# Mutating a nanobody against a heavy metal-binding protein

The target is a heavy metal-binding protein from Bacillota.

Target sequence: MQKRVFQLNPLSCPTCAKKIETVLLKVDGVESAEVSFTSSKVNVAFEDTVDVTVLIDRIHRLGYRVLESKKA

Starting nanobody, numbered sequentially along the chain: QVKLEESGGGLVQAGGSLRLSCAASGSTSSITLYGWFRQAPGKEREFVADILTRSGYTYYADSVKGRFTIYRDNYKNTVYLQMNSLKPEDTAVYYCNAENFYESLSYWGQGTQVTVSS

The predicted pose of the binder on its target:
């Protein structure tokens, strides 16, 4: 089980945070995803079988850039 | 370690085209993203474009959409920035960036000057 914090570019709306959470939770092996609108951070927990770059790819495809990825 | 070396900068007239190259060497298999940034005198460094190494998905700053194209040649470990319809405001030092999002490591090249004259 891994935990990561992604720093994103600033989010424009609170519903964008929920959209990101929903998309990440659909990835097999993601246990939790919480997105803070005010800090533009993603807190995600996932099984070791999940490649972090899949999660980053999903965020990019929604139009948000991952600026940093830190282990939590 | 990853080393990045930019090339292809120079002087070009407005409306012209230029292609920047970034050669990556070292432990490149762990790189998750390549990007281009630029910095004009007296301004902060700004994002231009990036490309994810796994999917090839690209993202562009609004100011360059439709004019600039980022792409890779995986065979040569080289990232390119094709710049078309250049404007004087594109004048800047352009920096190649590589990210290892697994280990939170960031790498930068030395920069290459692009000057667009009117």
């Amino acid at each position: 089980m891994q935990k990561r914090v992604f720093q994103l570019n600033p989010l424009s709306c609170p519903t964008c945070a929920k959209k990101i959470e929903t998309v990440l939770l659909k990835v097999d092996g993601v246990e939790s995803a919480e997105v803070s609108f005010t800090s533009s951070k993603v807190n995600v927990a996932f099984e070791d079988t999940v490649d972090v770059t899949v999660l980053i790819d999903r965020i990019h495809r929604l139009g948000y850039r991952v600026l940093e990825s830190k282990k939590a | 370690q990853v080393k990045l070396e930019e090339s292809g900068g120079g002087l070009v007239q407005a409306g012209g085209s230029l292609r920047l190259s970034c050669a990556a060497s070292g432990s490149t298999s762990s790189i998750t993203l390549y990007g281009w940034f630029r910095q004009a005198p007296g301004k902060e460094r700004e994002f231009v474009a990036d490309i994810l190494t796994r999917s090839g998905y690209t993202y562009y700053a609004d100011s360059v959409k439709g004019r600039f194209t980022i792409y890779r040649d995986n065979y040569k470990n080289t990232v390119y920035l094709q710049m078309n319809s250049l404007k004087p405001e594109d004048t800047a030092v352009y920096y190649c960036n590589a990210e290892n999002f697994y280990e939170s490591l960031s790498y930068w090249g030395q920069g290459t000057q692009v000057t667009v004259s009117s």

Every structure and outcome here is a computer prediction, with nothing measured in a laboratory.

## S104G

What happens when the binder's Ser104, in CDR3, becomes glycine?

Result: The modelled interaction gets much weaker. Ser104 hydrogen-bonds to the backbone of target Ser69, whereas the variant cannot be placed reliably. This sequence may depend on that bond or on a less flexible loop. The starting design remains the parent sequence, on which the next variant is built.

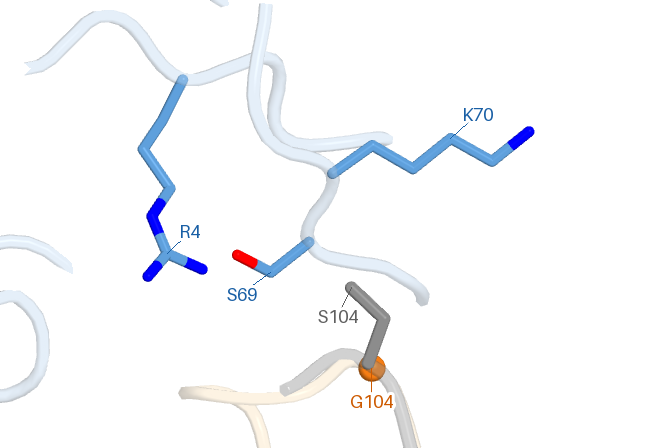
S104G, with the old side chain gray, the new residue orange, and target Arg4, Ser69 and Lys70 blue. Here and below, any dashes link polar atoms that lie close in one sampled model; some don't hold up in repeat predictions, and the text doesn't count them.

## L52R

How does arginine fare in place of Leu52 in CDR2?

Result: Predicted affinity is far lower, so leucine stays. Leu52 rests against target Asp57 and His60, and arginine yields no dependable binding geometry. Despite the nearby acid, this spot probably suits a compact hydrophobic side chain.

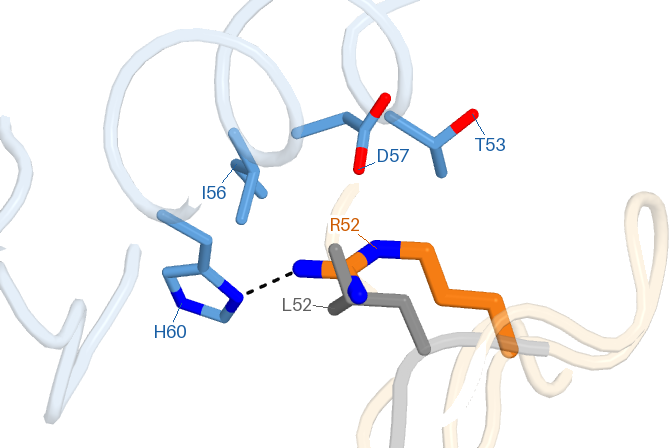
L52R beside target Thr53, Ile56, Asp57 and His60.

## S55L

What does leucine do at CDR2 position 55?

Result: The mutation is predicted to diminish binding sharply and is dropped. Ser55 hydrogen-bonds to target Asp57. Leucine's side chain cannot, and the complex becomes uncertain, suggesting that this carboxylate prefers a polar neighbour here.

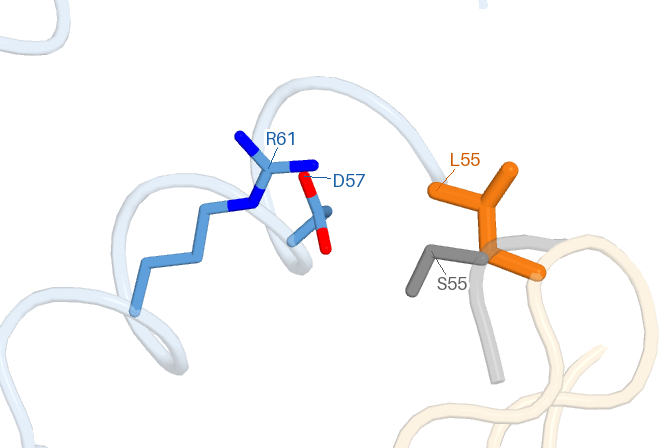
S55L near target Asp57 and Arg61.

## Y59L and F101Y

What follows from pairing Y59L in CDR2 with F101Y in CDR3?

Result: The modelled interface improves, and both mutations enter the parent sequence. Leu59 gives up tyrosine's hydrogen bond to the backbone of target Gly63, but extends its packing from Gly63 and Arg65 to His60 and Tyr64.

Tyr101 keeps phenylalanine's packing against target Ile56, Val66 and Ser69 and its backbone bond to Arg4. It loses a backbone bond to Ser69, while its hydroxyl reaches the Val66 backbone. Binder Leu33 and Phe37 also gain contact with target Arg65. Either mutation could be responsible.

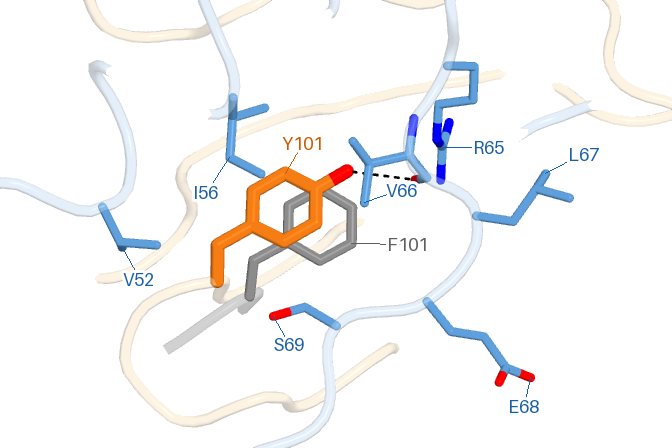
F101Y among target Ile56, Val66 and Ser69.

## E99Y

What if tyrosine replaces Glu99 in CDR3?

Result: Predicted affinity is higher, and Y99 is carried forward. A salt bridge to target Arg65 gives way to a hydrogen bond with the backbone of target Ser69. Binder Leu33 and Asn97 also lose contact with Arg65, so anchoring to the target's strand may outweigh these losses.

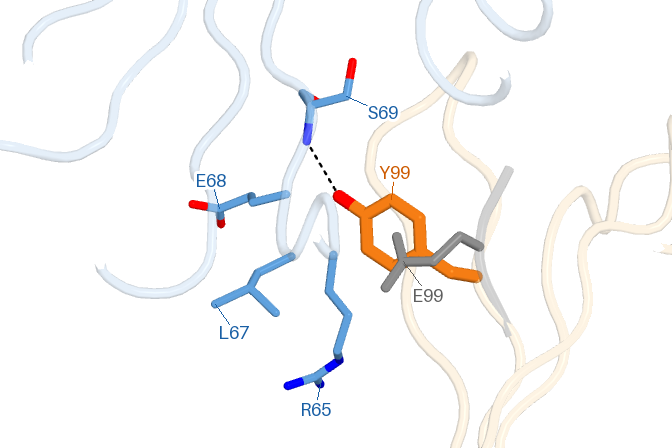
E99Y with target Arg65, Leu67, Glu68 and Ser69.

## Y99R and S104Q

How does CDR3 respond to arginine at 99 and glutamine at 104?

Result: The modelled interaction gets weaker, and neither is kept. Arg99 bonds to the backbone of target Leu67 instead of Ser69. Gln104 preserves serine's bond to Ser69 and adds packing against target Ser69 and Lys70. These contacts do not readily explain the decline.

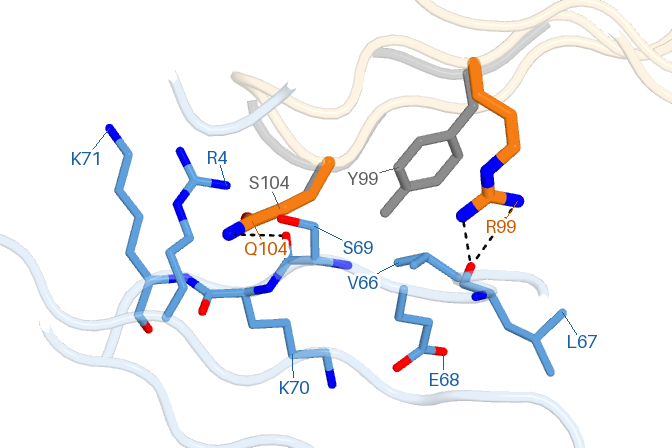
Y99R and S104Q alongside target Leu67, Ser69 and Lys70.

## L52T and S104E

What comes of threonine at binder position 52 with glutamate at 104?

Result: The modelled interface deteriorates badly, leaving the parent sequence unchanged. No reliable complex emerges. Threonine may cover target Asp57 and His60 less well than leucine, or glutamate may disrupt serine's link to target Ser69.

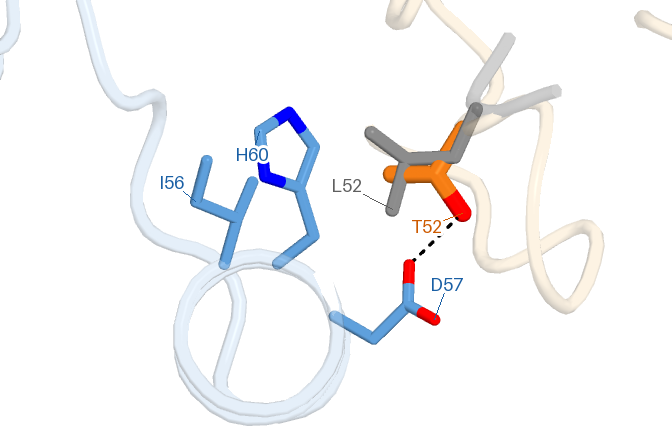
L52T facing target Ile56, Asp57 and His60.

## L52P

What is the effect of proline at binder position 52?

Result: Predicted affinity is much lower, and Leu52 is retained. The nanobody has no well-defined placement. Proline probably cannot reproduce leucine's reach to target Asp57 and His60, and may also distort CDR2.

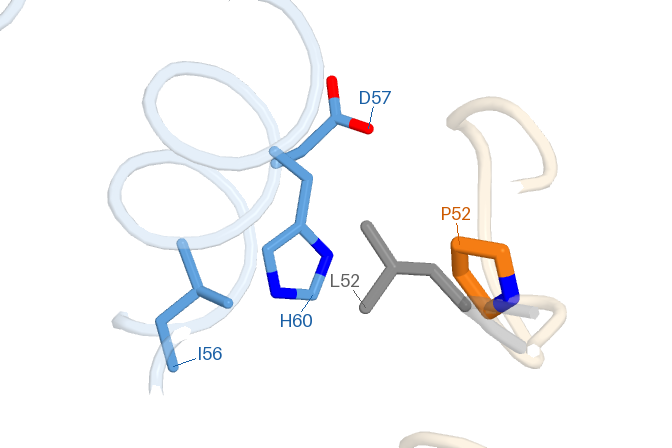
L52P next to target Ile56, Asp57 and His60.

## Y102N and E103D

What happens when CDR3 takes asparagine at 102 and aspartate at 103?

Result: The pair is predicted to diminish binding greatly and is discarded. Asn102 keeps the backbone hydrogen bond to target Arg4, but loses tyrosine's bond to Asp51 and its packing across Asp51, Val52 and Thr53. Neither residue at binder position 103 makes steady contact, so the lost ring is the likelier cause, though it is not tested alone.

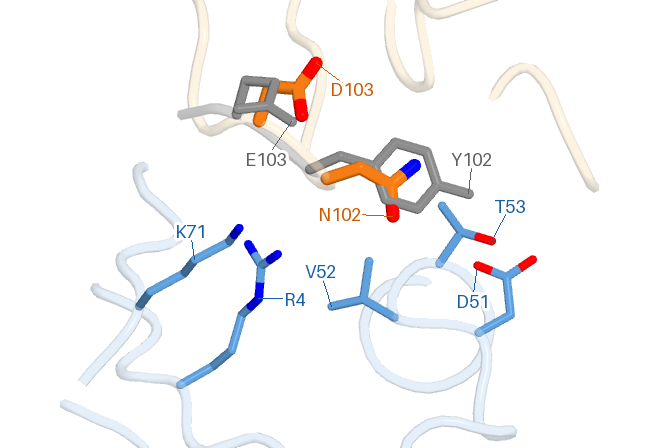
Y102N and E103D with target Arg4, Asp51, Val52 and Thr53.

## S55R and S104G

How does the binder fare with arginine at 55 and glycine at 104?

Result: The modelled interaction gets stronger, and both mutations join the parent sequence. Where serine offered a hydrogen bond, Arg55 packs against target Asp57, forms a salt bridge with it and hydrogen-bonds to Thr53. Gly104 loses the bond to target Ser69 and only grazes it. Binder Leu52 gains contact with target Ile56, and binder Tyr57 with Asp57, while binder Arg54 loses its salt bridge to target Asp51.

S104G alone was very damaging in the starting design. Arg55 may compensate, but so may the mutations adopted in between.

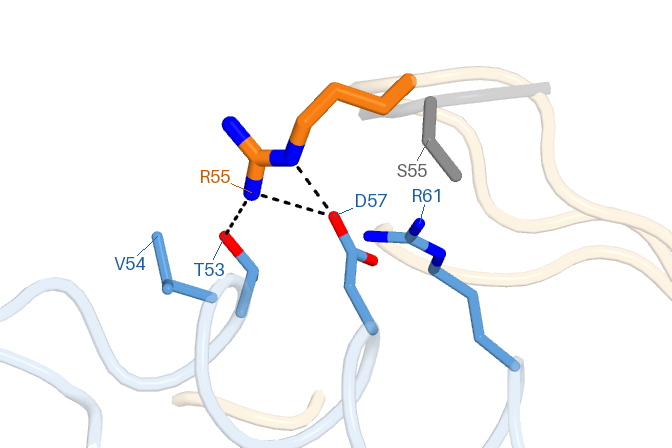
S55R near target Thr53, Val54, Asp57 and Arg61.

## Y57D and L59H

What do aspartate at 57 and histidine at 59 do to CDR2?

Result: Predicted affinity is far lower, so both are set aside. Tyr57 lies against target Asp57 and Arg61, and Leu59 against target His60 and Gly63. The variant's placement is uncertain. Lost packing or repulsion from the target's Asp57 could contribute.

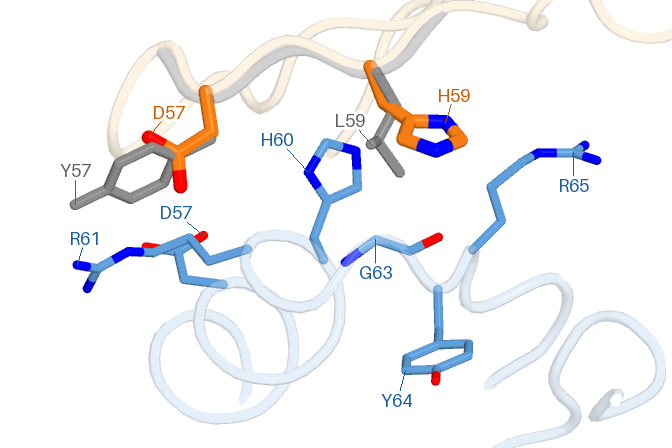
Y57D and L59H, overlaid on the parent's pose, near target Asp57, His60, Arg61 and Gly63.

## D50L and R54Y

What if CDR2 exchanges Asp50 for leucine and Arg54 for tyrosine?

Result: The modelled interface deteriorates severely, and the parent sequence stands. There, Asp50 hydrogen-bonds to target His60 and Arg54 touches target Thr53. The variant gives no trustworthy complex, perhaps because that bond is gone, although the two effects cannot be separated.

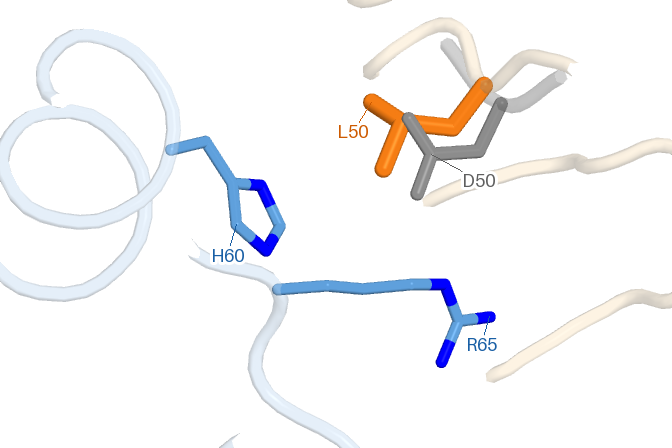
D50L beside target His60 and Arg65.

## Y57E and Y101E

How do glutamates behave in place of binder Tyr57 and Tyr101?

Result: The modelled interaction gets far weaker, and both tyrosines stay. The nanobody sits differently, with Glu57 making no lasting contact. Glu101 abandons tyrosine's packing against target Ile56 and Val66 and lies near target Asp51, where like charges probably repel.

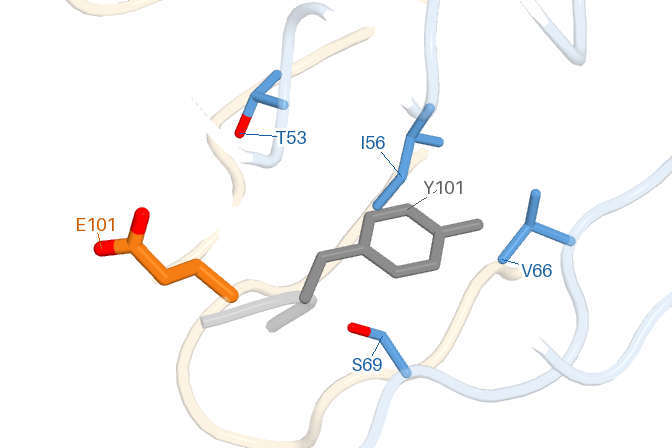
Y101E with target Thr53, Ile56, Val66 and Ser69.

## L59Y and Y101F

What happens when binder positions 59 and 101 revert to their starting residues?

Result: Predicted affinity is much lower, and the reversal is rejected. No convincing arrangement appears. Phenylalanine lacks the hydroxyl that bonds to target Val66, and tyrosine may fit less well than leucine beside target His60 and Gly63. The pair matters, but its members' shares remain unknown.

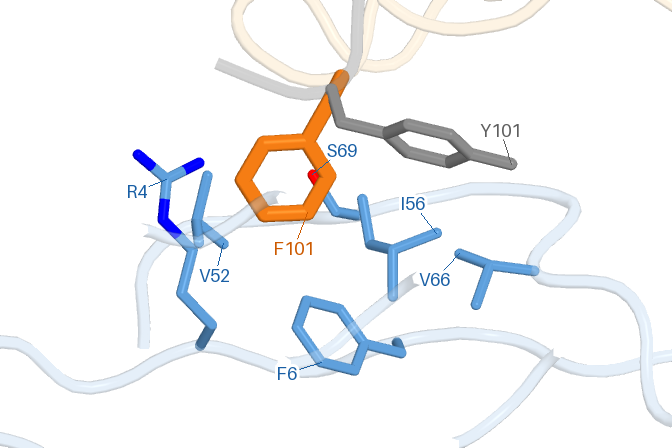
Y101F among target Arg4, Ile56, Val66 and Ser69.

## Y101Q and Y102W

What follows when the adjacent CDR3 tyrosines become glutamine and tryptophan?

Result: These mutations are predicted to diminish binding steeply and are not adopted. The complex is poorly defined. Glutamine removes the ring lying against target Ile56 and Val66, while tryptophan adds bulk and lacks the hydroxyl that bonds to target Asp51. Either could be costly.

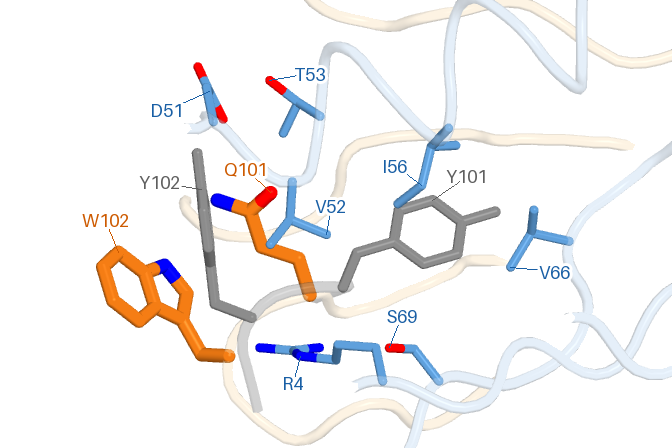
Y101Q and Y102W near target Asp51, Thr53, Ile56 and Val66.

## L52W and Y101H

How does the binder respond to tryptophan at 52 and histidine at 101?

Result: The modelled interface deteriorates greatly, so neither is retained. With no reliable structure, the cause is speculative: tryptophan may crowd leucine's site on target Ile56, Asp57 and His60, and histidine may fall short of the target Val66 backbone.

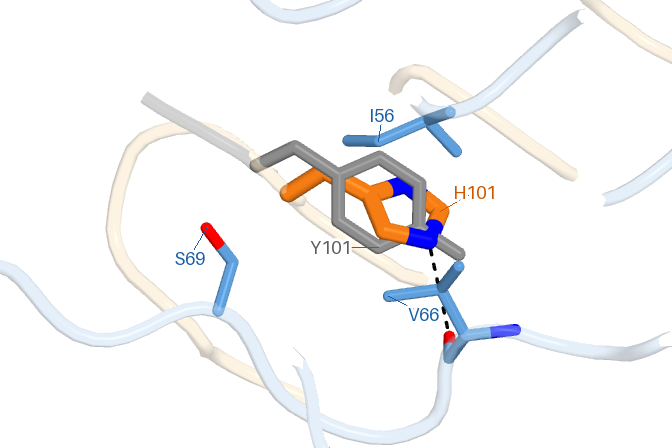
Y101H beside target Ile56, Val66 and Ser69.

## R55K and Y57F

What do lysine at 55 and phenylalanine at 57 change in CDR2?

Result: Predicted affinity is about the same, and the parent sequence is kept. Phe57 preserves packing against target Asp57 and Arg61, suggesting that tyrosine's hydroxyl is dispensable. Lys55 only brushes Asp57, but binder Arg54 takes over the salt bridge, possibly offsetting the loss.

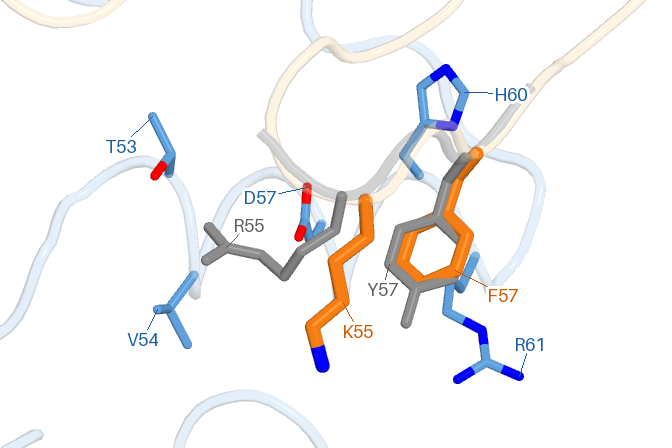
R55K and Y57F with target Thr53, Asp57 and Arg61.

## T58N and Y102E

What comes of asparagine at binder position 58 with glutamate at 102?

Result: The modelled interaction gets much weaker, and both are dropped. The variant cannot be positioned with confidence. Thr58 merely skims target His60, whereas Tyr102 covers target Asp51, Val52 and Thr53, so replacing that ring with an acid near Asp51 is the more plausible cause.

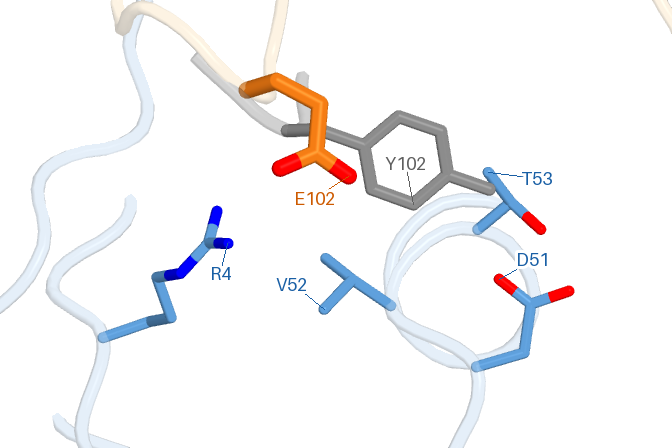
Y102E facing target Arg4, Asp51, Val52 and Thr53.

## S55R, Y59L, E99Y, F101Y and S104G together

The best design carries these five mutations. Its interface is confidently modelled, and its predicted affinity is far higher than that of the starting nanobody.

Final sequence: QVKLEESGGGLVQAGGSLRLSCAASGSTSSITLYGWFRQAPGKEREFVADILTRRGYTLYADSVKGRFTIYRDNYKNTVYLQMNSLKPEDTAVYYCNAYNYYEGLSYWGQGTQVTVSS

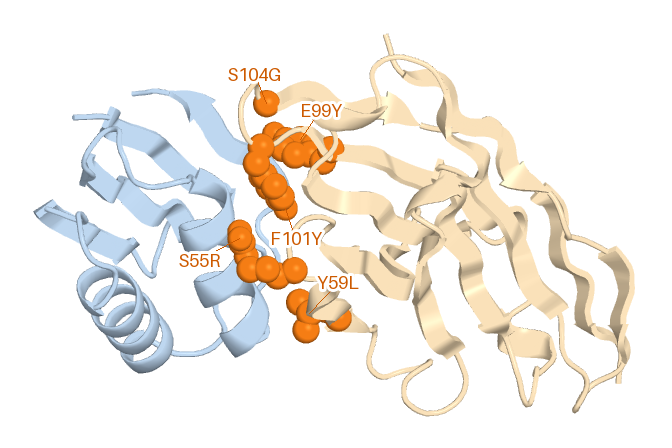
The final complex, with the target pale blue, the binder pale orange and the mutated side chains as orange spheres.

## What this target wants

In CDR3, the predictions favor tyrosines that combine packing with hydrogen bonding: Tyr99 at target Glu68 and Ser69, Tyr101 at target Ile56 and Val66, and Tyr102 across target Asp51 to Thr53. The loop's backbone also bonds to target Arg4 and Ser69.

In CDR2, they favor Leu52 against the target helix, an aromatic ring at 57, and a polar side chain at 55 facing target Asp57, with arginine in the best design. Binder Asp50 and Leu59 meet target His60, while framework Phe37 and Phe47 rest against target Arg65.

The predictions argue against replacing binder Leu52, putting leucine at 55, or introducing acids at 57, 101 or 102, although the acids were tested only in double mutants. Glycine at 104 depends on context and is not favored on its own.